Q: The target is a DUF6795 domain-containing protein from a hydrothermal vent metagenome: MAQSYIKKISKISLWLISTLVLVSFSLEGASMSLFSTKTEVVLSSPLEGILTYEGQPLPNVKIERKLSWYDGEGEQTDFVVTDEKGYFNLPIIKKELKVSGYVRLVIVQEIFSQYKNENALIWVMAKKTKSKYSEIGGKPVNIHCDLAIEPWIYRNTTGTDGVTTRCKWDSIEKIDESK

The starting minibinder is: DEAERSYRNVLLKRDIRKTARPINKKLDATLEDLESSGASEELVGAFAAFAMAYKMTVGNILALPN

Co-folded model of the target and the binder:
Amino acid sequence: MAQSYIKKISKISLWLISTLVLVSFSLEGASMSLFSTKTEVVLSSPLEGILTYEGQPLPNVKIERKLSWYDGEGEQTDFVVTDEKGYFNLPIIKKELKVSGYVRLVIVQEIFSQYKNENALIWVMAKKTKSKYSEIGGKPVNIHCDLAIEPWIYRNTTGTDGVTTRCKWDSIEKIDESK
Amino acid sequence: DEAERSYRNVLLKRDIRKTARPINKKLDATLEDLESSGASEELVGAFAAFAMAYKMTVGNILALPN
């Protein structure tokens, strides 16, 4: 690279300073209501499937979901228990949050099962979008989560976020954003 | 390796959020105190801009790839 790092750093500093100055002028002329605009946020899309160990259904296993999000400093926890066939259904969780156009939305999703007194990872990611089924770019079809496999990471081709999971799915069904 | 690193980074972001929480609360409380005590519009505005820039910076950090 022929340019000096000092020159590149100076350009970045100018962008940062300009941004702070523009924000300062906007805040002086505008009320804090720009930071209090409420919008509906899907904190966690529905997640349903079959829980197994080496392919064998795991009945009566607690699956705990912990959600935490930035701005507003919210946290929420819930759980479900697998049925006799290992089926589980974590319902959608939605909330009206104050989401500004200037502070990034980040929702940490932590879903773990308790099996033989161990917390086993099922699904961990940082969701950066507010819409339903945007975690992996659509609705996963026929989810199977096996506690005997090593966690792996899925990244959709249109996003930068990945999910670390023990789940696999047959396909991803695209959804209409109008829904 | 990659999956483990991504998982650790998500948990570190959770920890960063927990660190930022008391600071965010202090900034909000200070701004409220300034407004209620009759501080000048210039002082209130300058502090609000600082508080907003801080919150934006934390949000940008949390939004970095895992």
């Amino acid at each position: 690279m022929a340019q000096s790092y000092i020159k590149k750093i100076s350009k970045i500093s100018l962008w940062l300073i300009s941004t702070l100055v523009l924000v300062s002028f906007s805040l002086e002329g505008a009320s804090m209501s720009l930071f209090s605009t409420k919008t509906e946020v899907v904190l966690s899309s529905p997640l349903e499937g079959i829980l197994t160990y080496e392919g064998q259904p795991l009945p009566n296993v607690k699956i705990e979901r912990k959600l935490s999000w930035y701005d507003g400093e919210g946290e929420q926890t819930d759980f479900v228990v697998t049925d006799e066939k290992g089926y589980f259904n974590l319902p959608i969780i939605k909330k009206e949050l104050k989401v500004s156009g200037y502070v990034r939305l980040v929702i940490v999703q932590e879903i773990f099962s308790q099996y033989k007194n161990e917390n086993a990872l099922i699904w961990v990611m940082a969701k950066k979008t507010k819409s339903k089924y945007s975690e992996i770019g659509g609705k996963p079809v026929n989810i199977h989560c096996d506690l005997a496999i090593e966690p792996w990471i899925y990244r959709n081709t249109t996003g930068t976020d990945g999910v670390t999971t023990r789940c696999k799915w047959d396909s991803i069904e695209k959804i209409d954003e109008s829904k | 390796d990659e999956a483990e690193r991504s998982y650790r980074n998500v948990l570190l972001k959770r920890d960063i959020r927990k660190t930022a929480r008391p600071i965010n609360k202090k900034l909000d409380a200070t701004l409220e105190d300034l407004e209620s005590s009759g501080a000048s519009e210039e002082l209130v505005g300058a502090f609000a801009a600082f508080a907003m820039a801080y919150k934006m910076t934390v949000g940008n950090i949390l939004a970095l790839p895992n």

Where is the site?

A: It lies mainly on target strands, including S68, W69, V108, E110, V124, I153 and T164, with loop residues such as Y70, V103 and V106 alongside. All structures and outcomes here are computed predictions, and no binding has been measured.

Q: Each design alters the parent sequence, the best binder so far. Assume Y7F is introduced in the first helix. Is binding predicted to drop?

A: No, it is predicted to stay level. The ring loses its hydroxyl, but neither version has a reliable placement on the target, so the starting sequence stays.

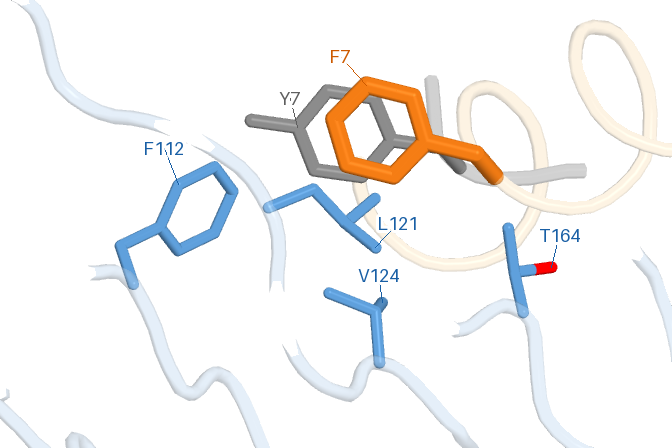
Y7F near target F112, L121, V124 and T164, with the old side chain gray, the new one orange and target residues blue. In every panel, a dashed line is a polar contact in that particular model; a bond that most other predictions lack is treated as absent in the text.

Q: Does E2V/N24W, in the same helix, hurt or help predicted binding?

A: It hurts. Two polar residues turn hydrophobic, but the placement remains too uncertain to say why that costs anything.

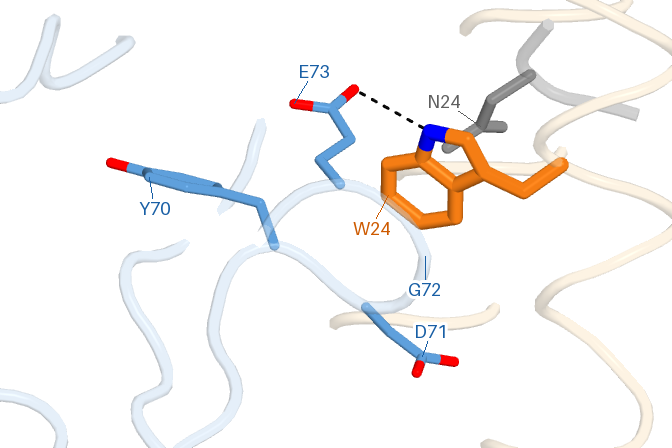
N24W near target Y70, D71 and E73.

Q: Does L64D show enhanced predicted affinity over the parent sequence?

A: No, comparable. The binder's tail gains a negative charge, still without a dependable binding mode, and the replacement is not kept.

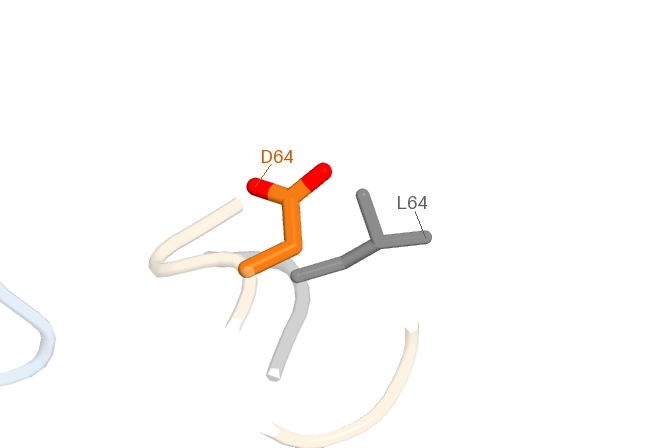
L64D, with no target residue close enough to draw.

Q: With R14H/M56F/V58E, would the modelled binder hold on more firmly?

A: No, less firmly. Both helices change, and there are no trustworthy contacts to explain the loss.

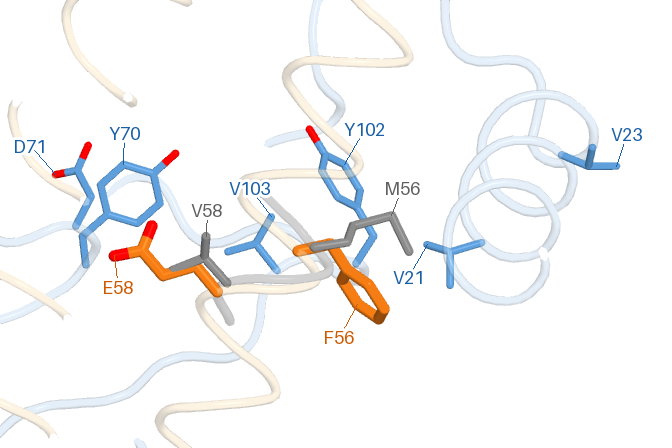
M56F/V58E near target Y70, D71, Y102 and V103.

Q: Assume A3W/A20S goes into the first helix. Is binding predicted to drop?

A: No, it is predicted to rise, and a definite placement emerges. Binder W3 hydrogen-bonds to target E150 and lies against P151, I153 and T164, while binder S20 only grazes target Y70. The large ring may provide an anchor, though neither replacement is tried alone. This becomes the parent sequence.

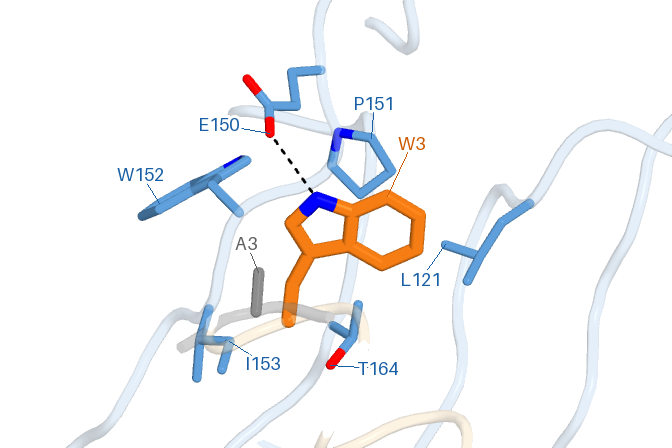
A3W near target E150, P151, I153 and T164.

Q: What is the predicted effect of W3A/S6H/N66D?

A: It helps, and all three carry forward. The restored alanine gives up the tryptophan's contacts but touches target W152, and its backbone hydrogen-bonds to target T164. Where serine skimmed the surface, binder H6 rests on target I153, G162 and V163, hydrogen-bonding to T164 and the G162 backbone. Binder D66 moves against target D161 despite their like charges, and binder Y7, L11 and R14 gain contacts. Histidine's fit is a plausible contributor, but the credit cannot be divided.

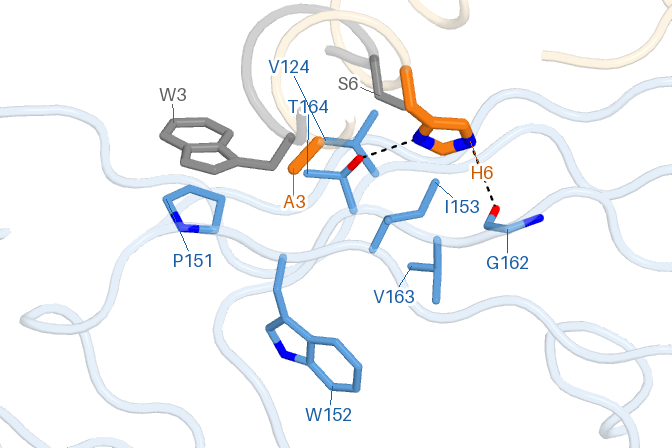
W3A/S6H near target W152, I153, G162, V163 and T164.

Q: Is affinity predicted to be enhanced with H6S/R21M?

A: No, diminished. Serine forfeits the histidine's hydrogen bonds and most of its packing, while binder M21 touches target E73 as arginine did. That points toward position 6, without isolating it.

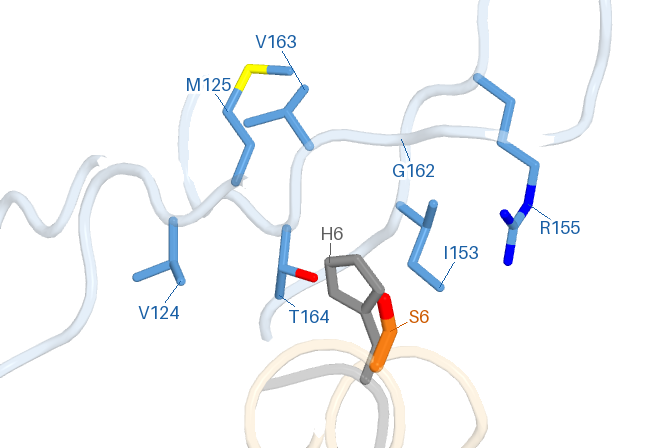
H6S near target I153, G162, V163 and T164.

Q: Would V10L give a firmer predicted hold?

A: No, a far weaker one. In the first helix, valine nestles among target V108, V124 and M125. Leucine trades V108 for A126, and binder Y7, L11 and R14 each lose a contact. The longer side chain probably crowds a snug spot and nudges the helix away.

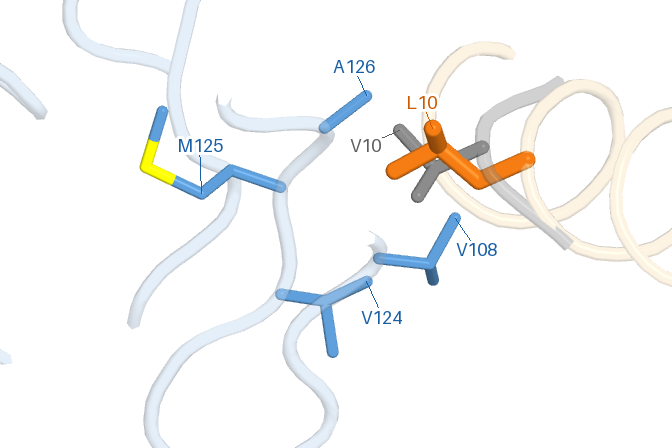
V10L near target V108, V124, M125 and A126.

Q: Suppose the second helix takes M56Y. Does predicted binding fall?

A: Yes, sharply. Tyrosine keeps methionine's contact with target Y102 and adds V103, but binder R17 loses its salt bridges to target E73 and E75. A rigid ring may fit less easily than a flexible chain, though the local contacts hardly explain so large a loss.

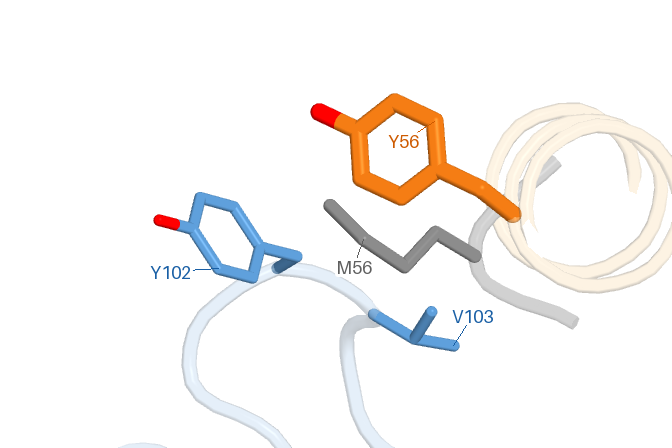
M56Y near target Y102 and V103.

Q: Is L62D, late in that helix, expected to hurt or help?

A: It hurts. Leucine lies against target Y70 and V106, whereas aspartate keeps only V106, and the binder shifts. A short, charged side chain seems poorly suited to this hydrophobic patch.

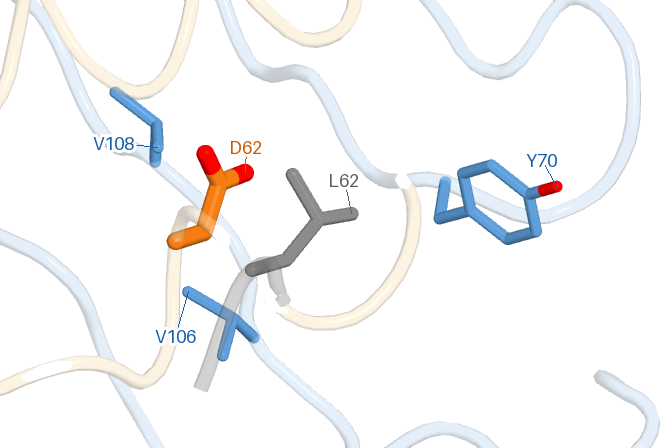
L62D near target Y70, V106 and V108.

Q: Does R17I, in the first helix, have higher computed affinity than the parent sequence?

A: Yes, higher, and it is carried forward. Isoleucine gives up arginine's salt bridges to target E73 and E75 but stays against W69 and Y70. A compact hydrophobic group beside these aromatic residues is apparently worth more than the charge pairs.

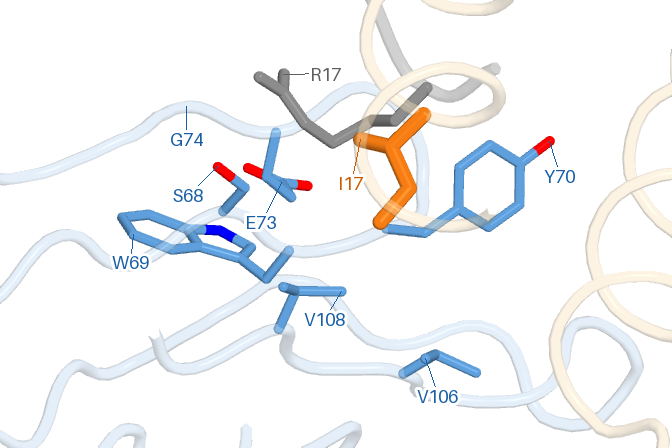
R17I near target W69, Y70 and E73.

Q: With H6E/A49F/L62R, would the predicted grip tighten?

A: No, it loosens greatly, and the binder shifts. Binder E6 forms a salt bridge with target R155 but loses the histidine's hydrogen bonds. Binder F49 drops alanine's contact with target V23. Binder R62 still meets target Y70 and V106, adding a hydrogen bond to the R104 backbone. The new polar contacts do not rescue the design, and no single replacement can be blamed.

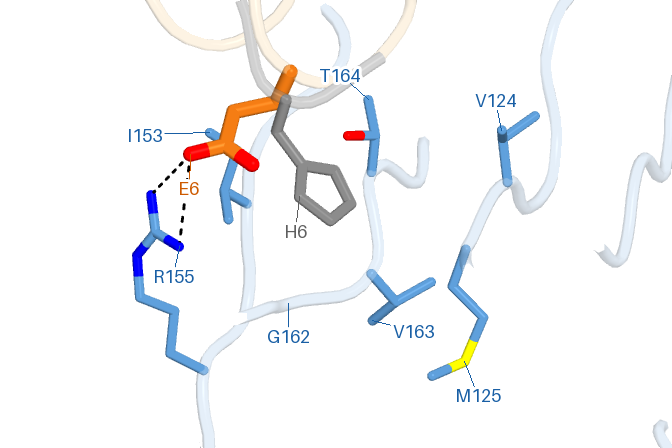
H6E near target I153, R155, G162 and T164.

Q: Assume Y7W/A48V is introduced, one in each helix. Is a drop in binding predicted?

A: No, it stays level, so the parent sequence stands. Tryptophan covers the same target residues as tyrosine: F112, L121, V124 and T164. Binder V48 newly reaches target M32, with no evident benefit.

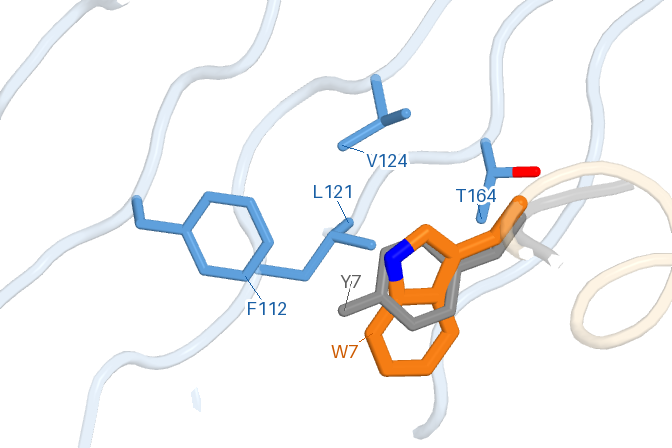
Y7W near target F112, L121, V124 and T164.

Q: Does T30I/Y54F hurt or help in the prediction?

A: It helps, giving a new parent sequence. Neither position touches the target consistently, before or after, so contacts do not explain the gain. Both replacements remove a hydroxyl and might improve packing within the binder.

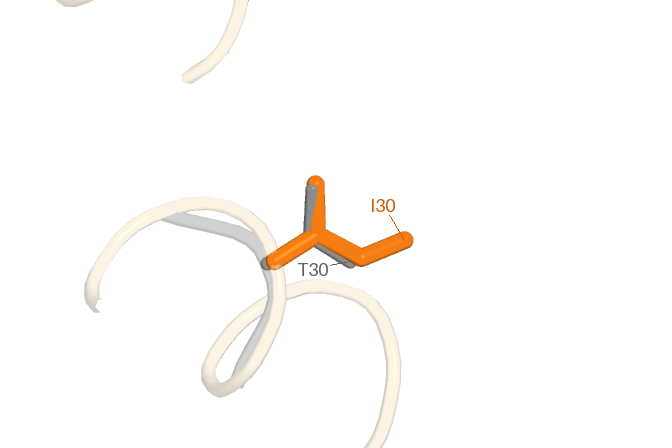
T30I, with the old binder laid onto the new pose and no target residue close enough to draw.

Q: Does L43M/L62F, in the second helix, enhance predicted affinity?

A: No, it is greatly diminished. Binder position 43 stays off the interface, and phenylalanine meets target Y70 and V106 just as leucine does. Binder K55 loses target V103. The ring may be too bulky, or M43 may disturb the fold, but the contacts leave this open.

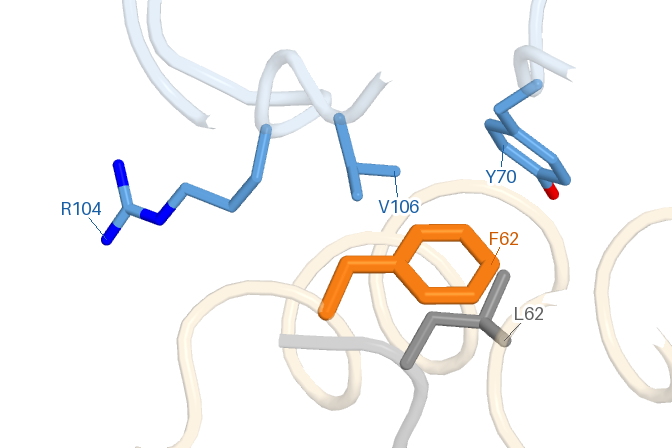
L62F near target Y70, R104 and V106.

Q: Would L43F/M52L make the modelled binder hold more firmly?

A: No, about as firmly as before, and it is set aside. Binder F43 makes no lasting target contact, and leucine takes over methionine's hydrophobic contact with target M32.

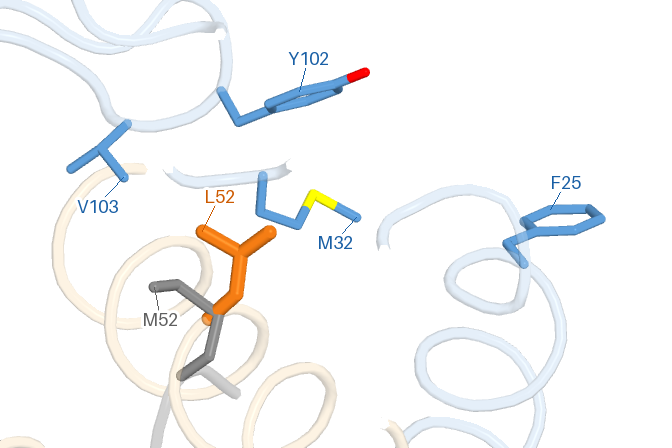
M52L near target F25, M32, Y102 and V103.

Q: If L11R/K55R is introduced, is binding expected to drop?

A: No, it stays level, and the parent sequence is unchanged. Binder R11 only brushes target E110, which leucine leans on. Binder R55 keeps the backbone hydrogen bond to target Y70, but exchanges packing on Y70 and V103 for a salt bridge with D71. Gains and losses may cancel.

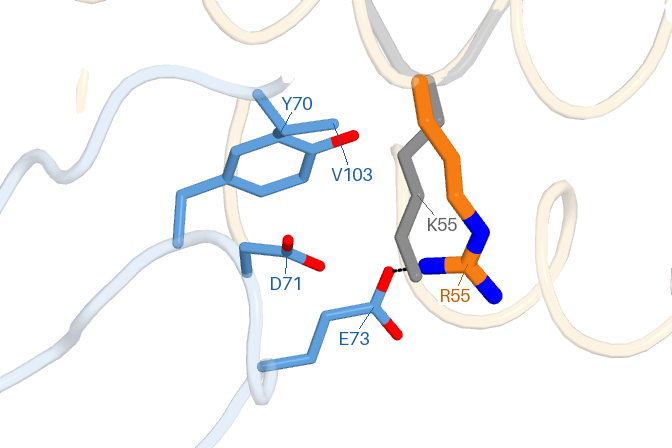
K55R near target Y70, D71 and V103.

Q: Is I17T predicted to hurt or help?

A: It hurts. Threonine keeps isoleucine's contacts with target S68 and W69 but loses Y70. Binder S20 and R21 gain contacts, while binder V10, L11 and N24 lose some. Since isoleucine also outranks arginine here, this spot appears to prefer a nonpolar side chain long enough to reach target Y70.

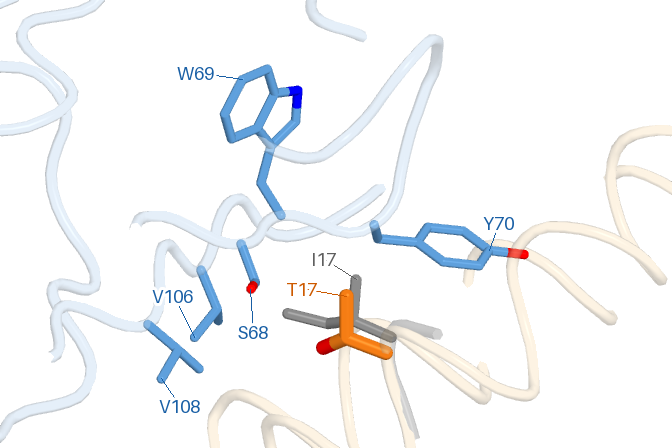
I17T near target S68, W69 and Y70.

Q: Which design is best overall?

A: The one combining S6H/R17I/A20S/T30I/Y54F/N66D, which has a confidently modelled interface and far better predicted binding than the start: DEAERHYRNVLLKRDIIKTSRPINKKLDAILEDLESSGASEELVGAFAAFAMAFKMTVGNILALPD

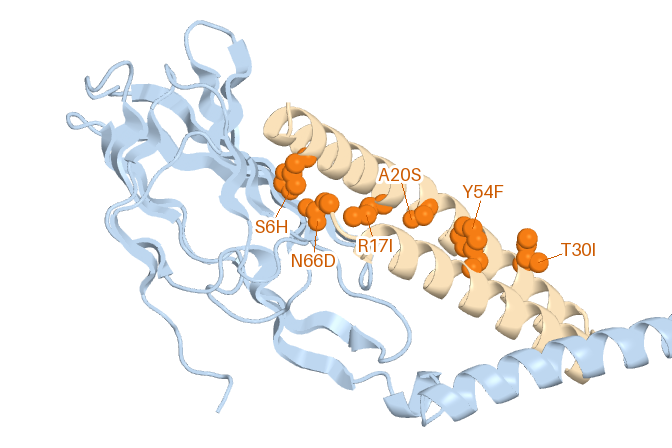
The final complex, with the target pale blue, the binder pale orange and side chains that differ from the start as orange spheres.

Q: What does this target want from a binder?

A: The predictions favor a first helix laid closely against the target's strands. Binder H6 supplies packing and hydrogen bonds around target G162 and T164, and an aromatic residue at binder position 7 covers target F112, L121 and V124. Position 10 suits a small valine beside target V108, and position 17 a hydrophobic isoleucine against target W69 and Y70. Binder E2 and R14 form salt bridges with target R155 and E110, though their individual value is untested.

On the second helix, the predictions favor keeping binder M56 against target Y102 and binder L62 against target Y70 and V106. Away from the interface, binder I30 and F54 are favored as a pair.

The replacements to avoid are leucine at binder position 10, threonine at 17, tyrosine at 56 and aspartate at 62. Designs that remove binder H6 or put arginine or phenylalanine at 62 also fare worse, although always alongside other changes. Extra bulk or an added salt bridge does not reliably improve predicted binding, and a close fit seems to matter more.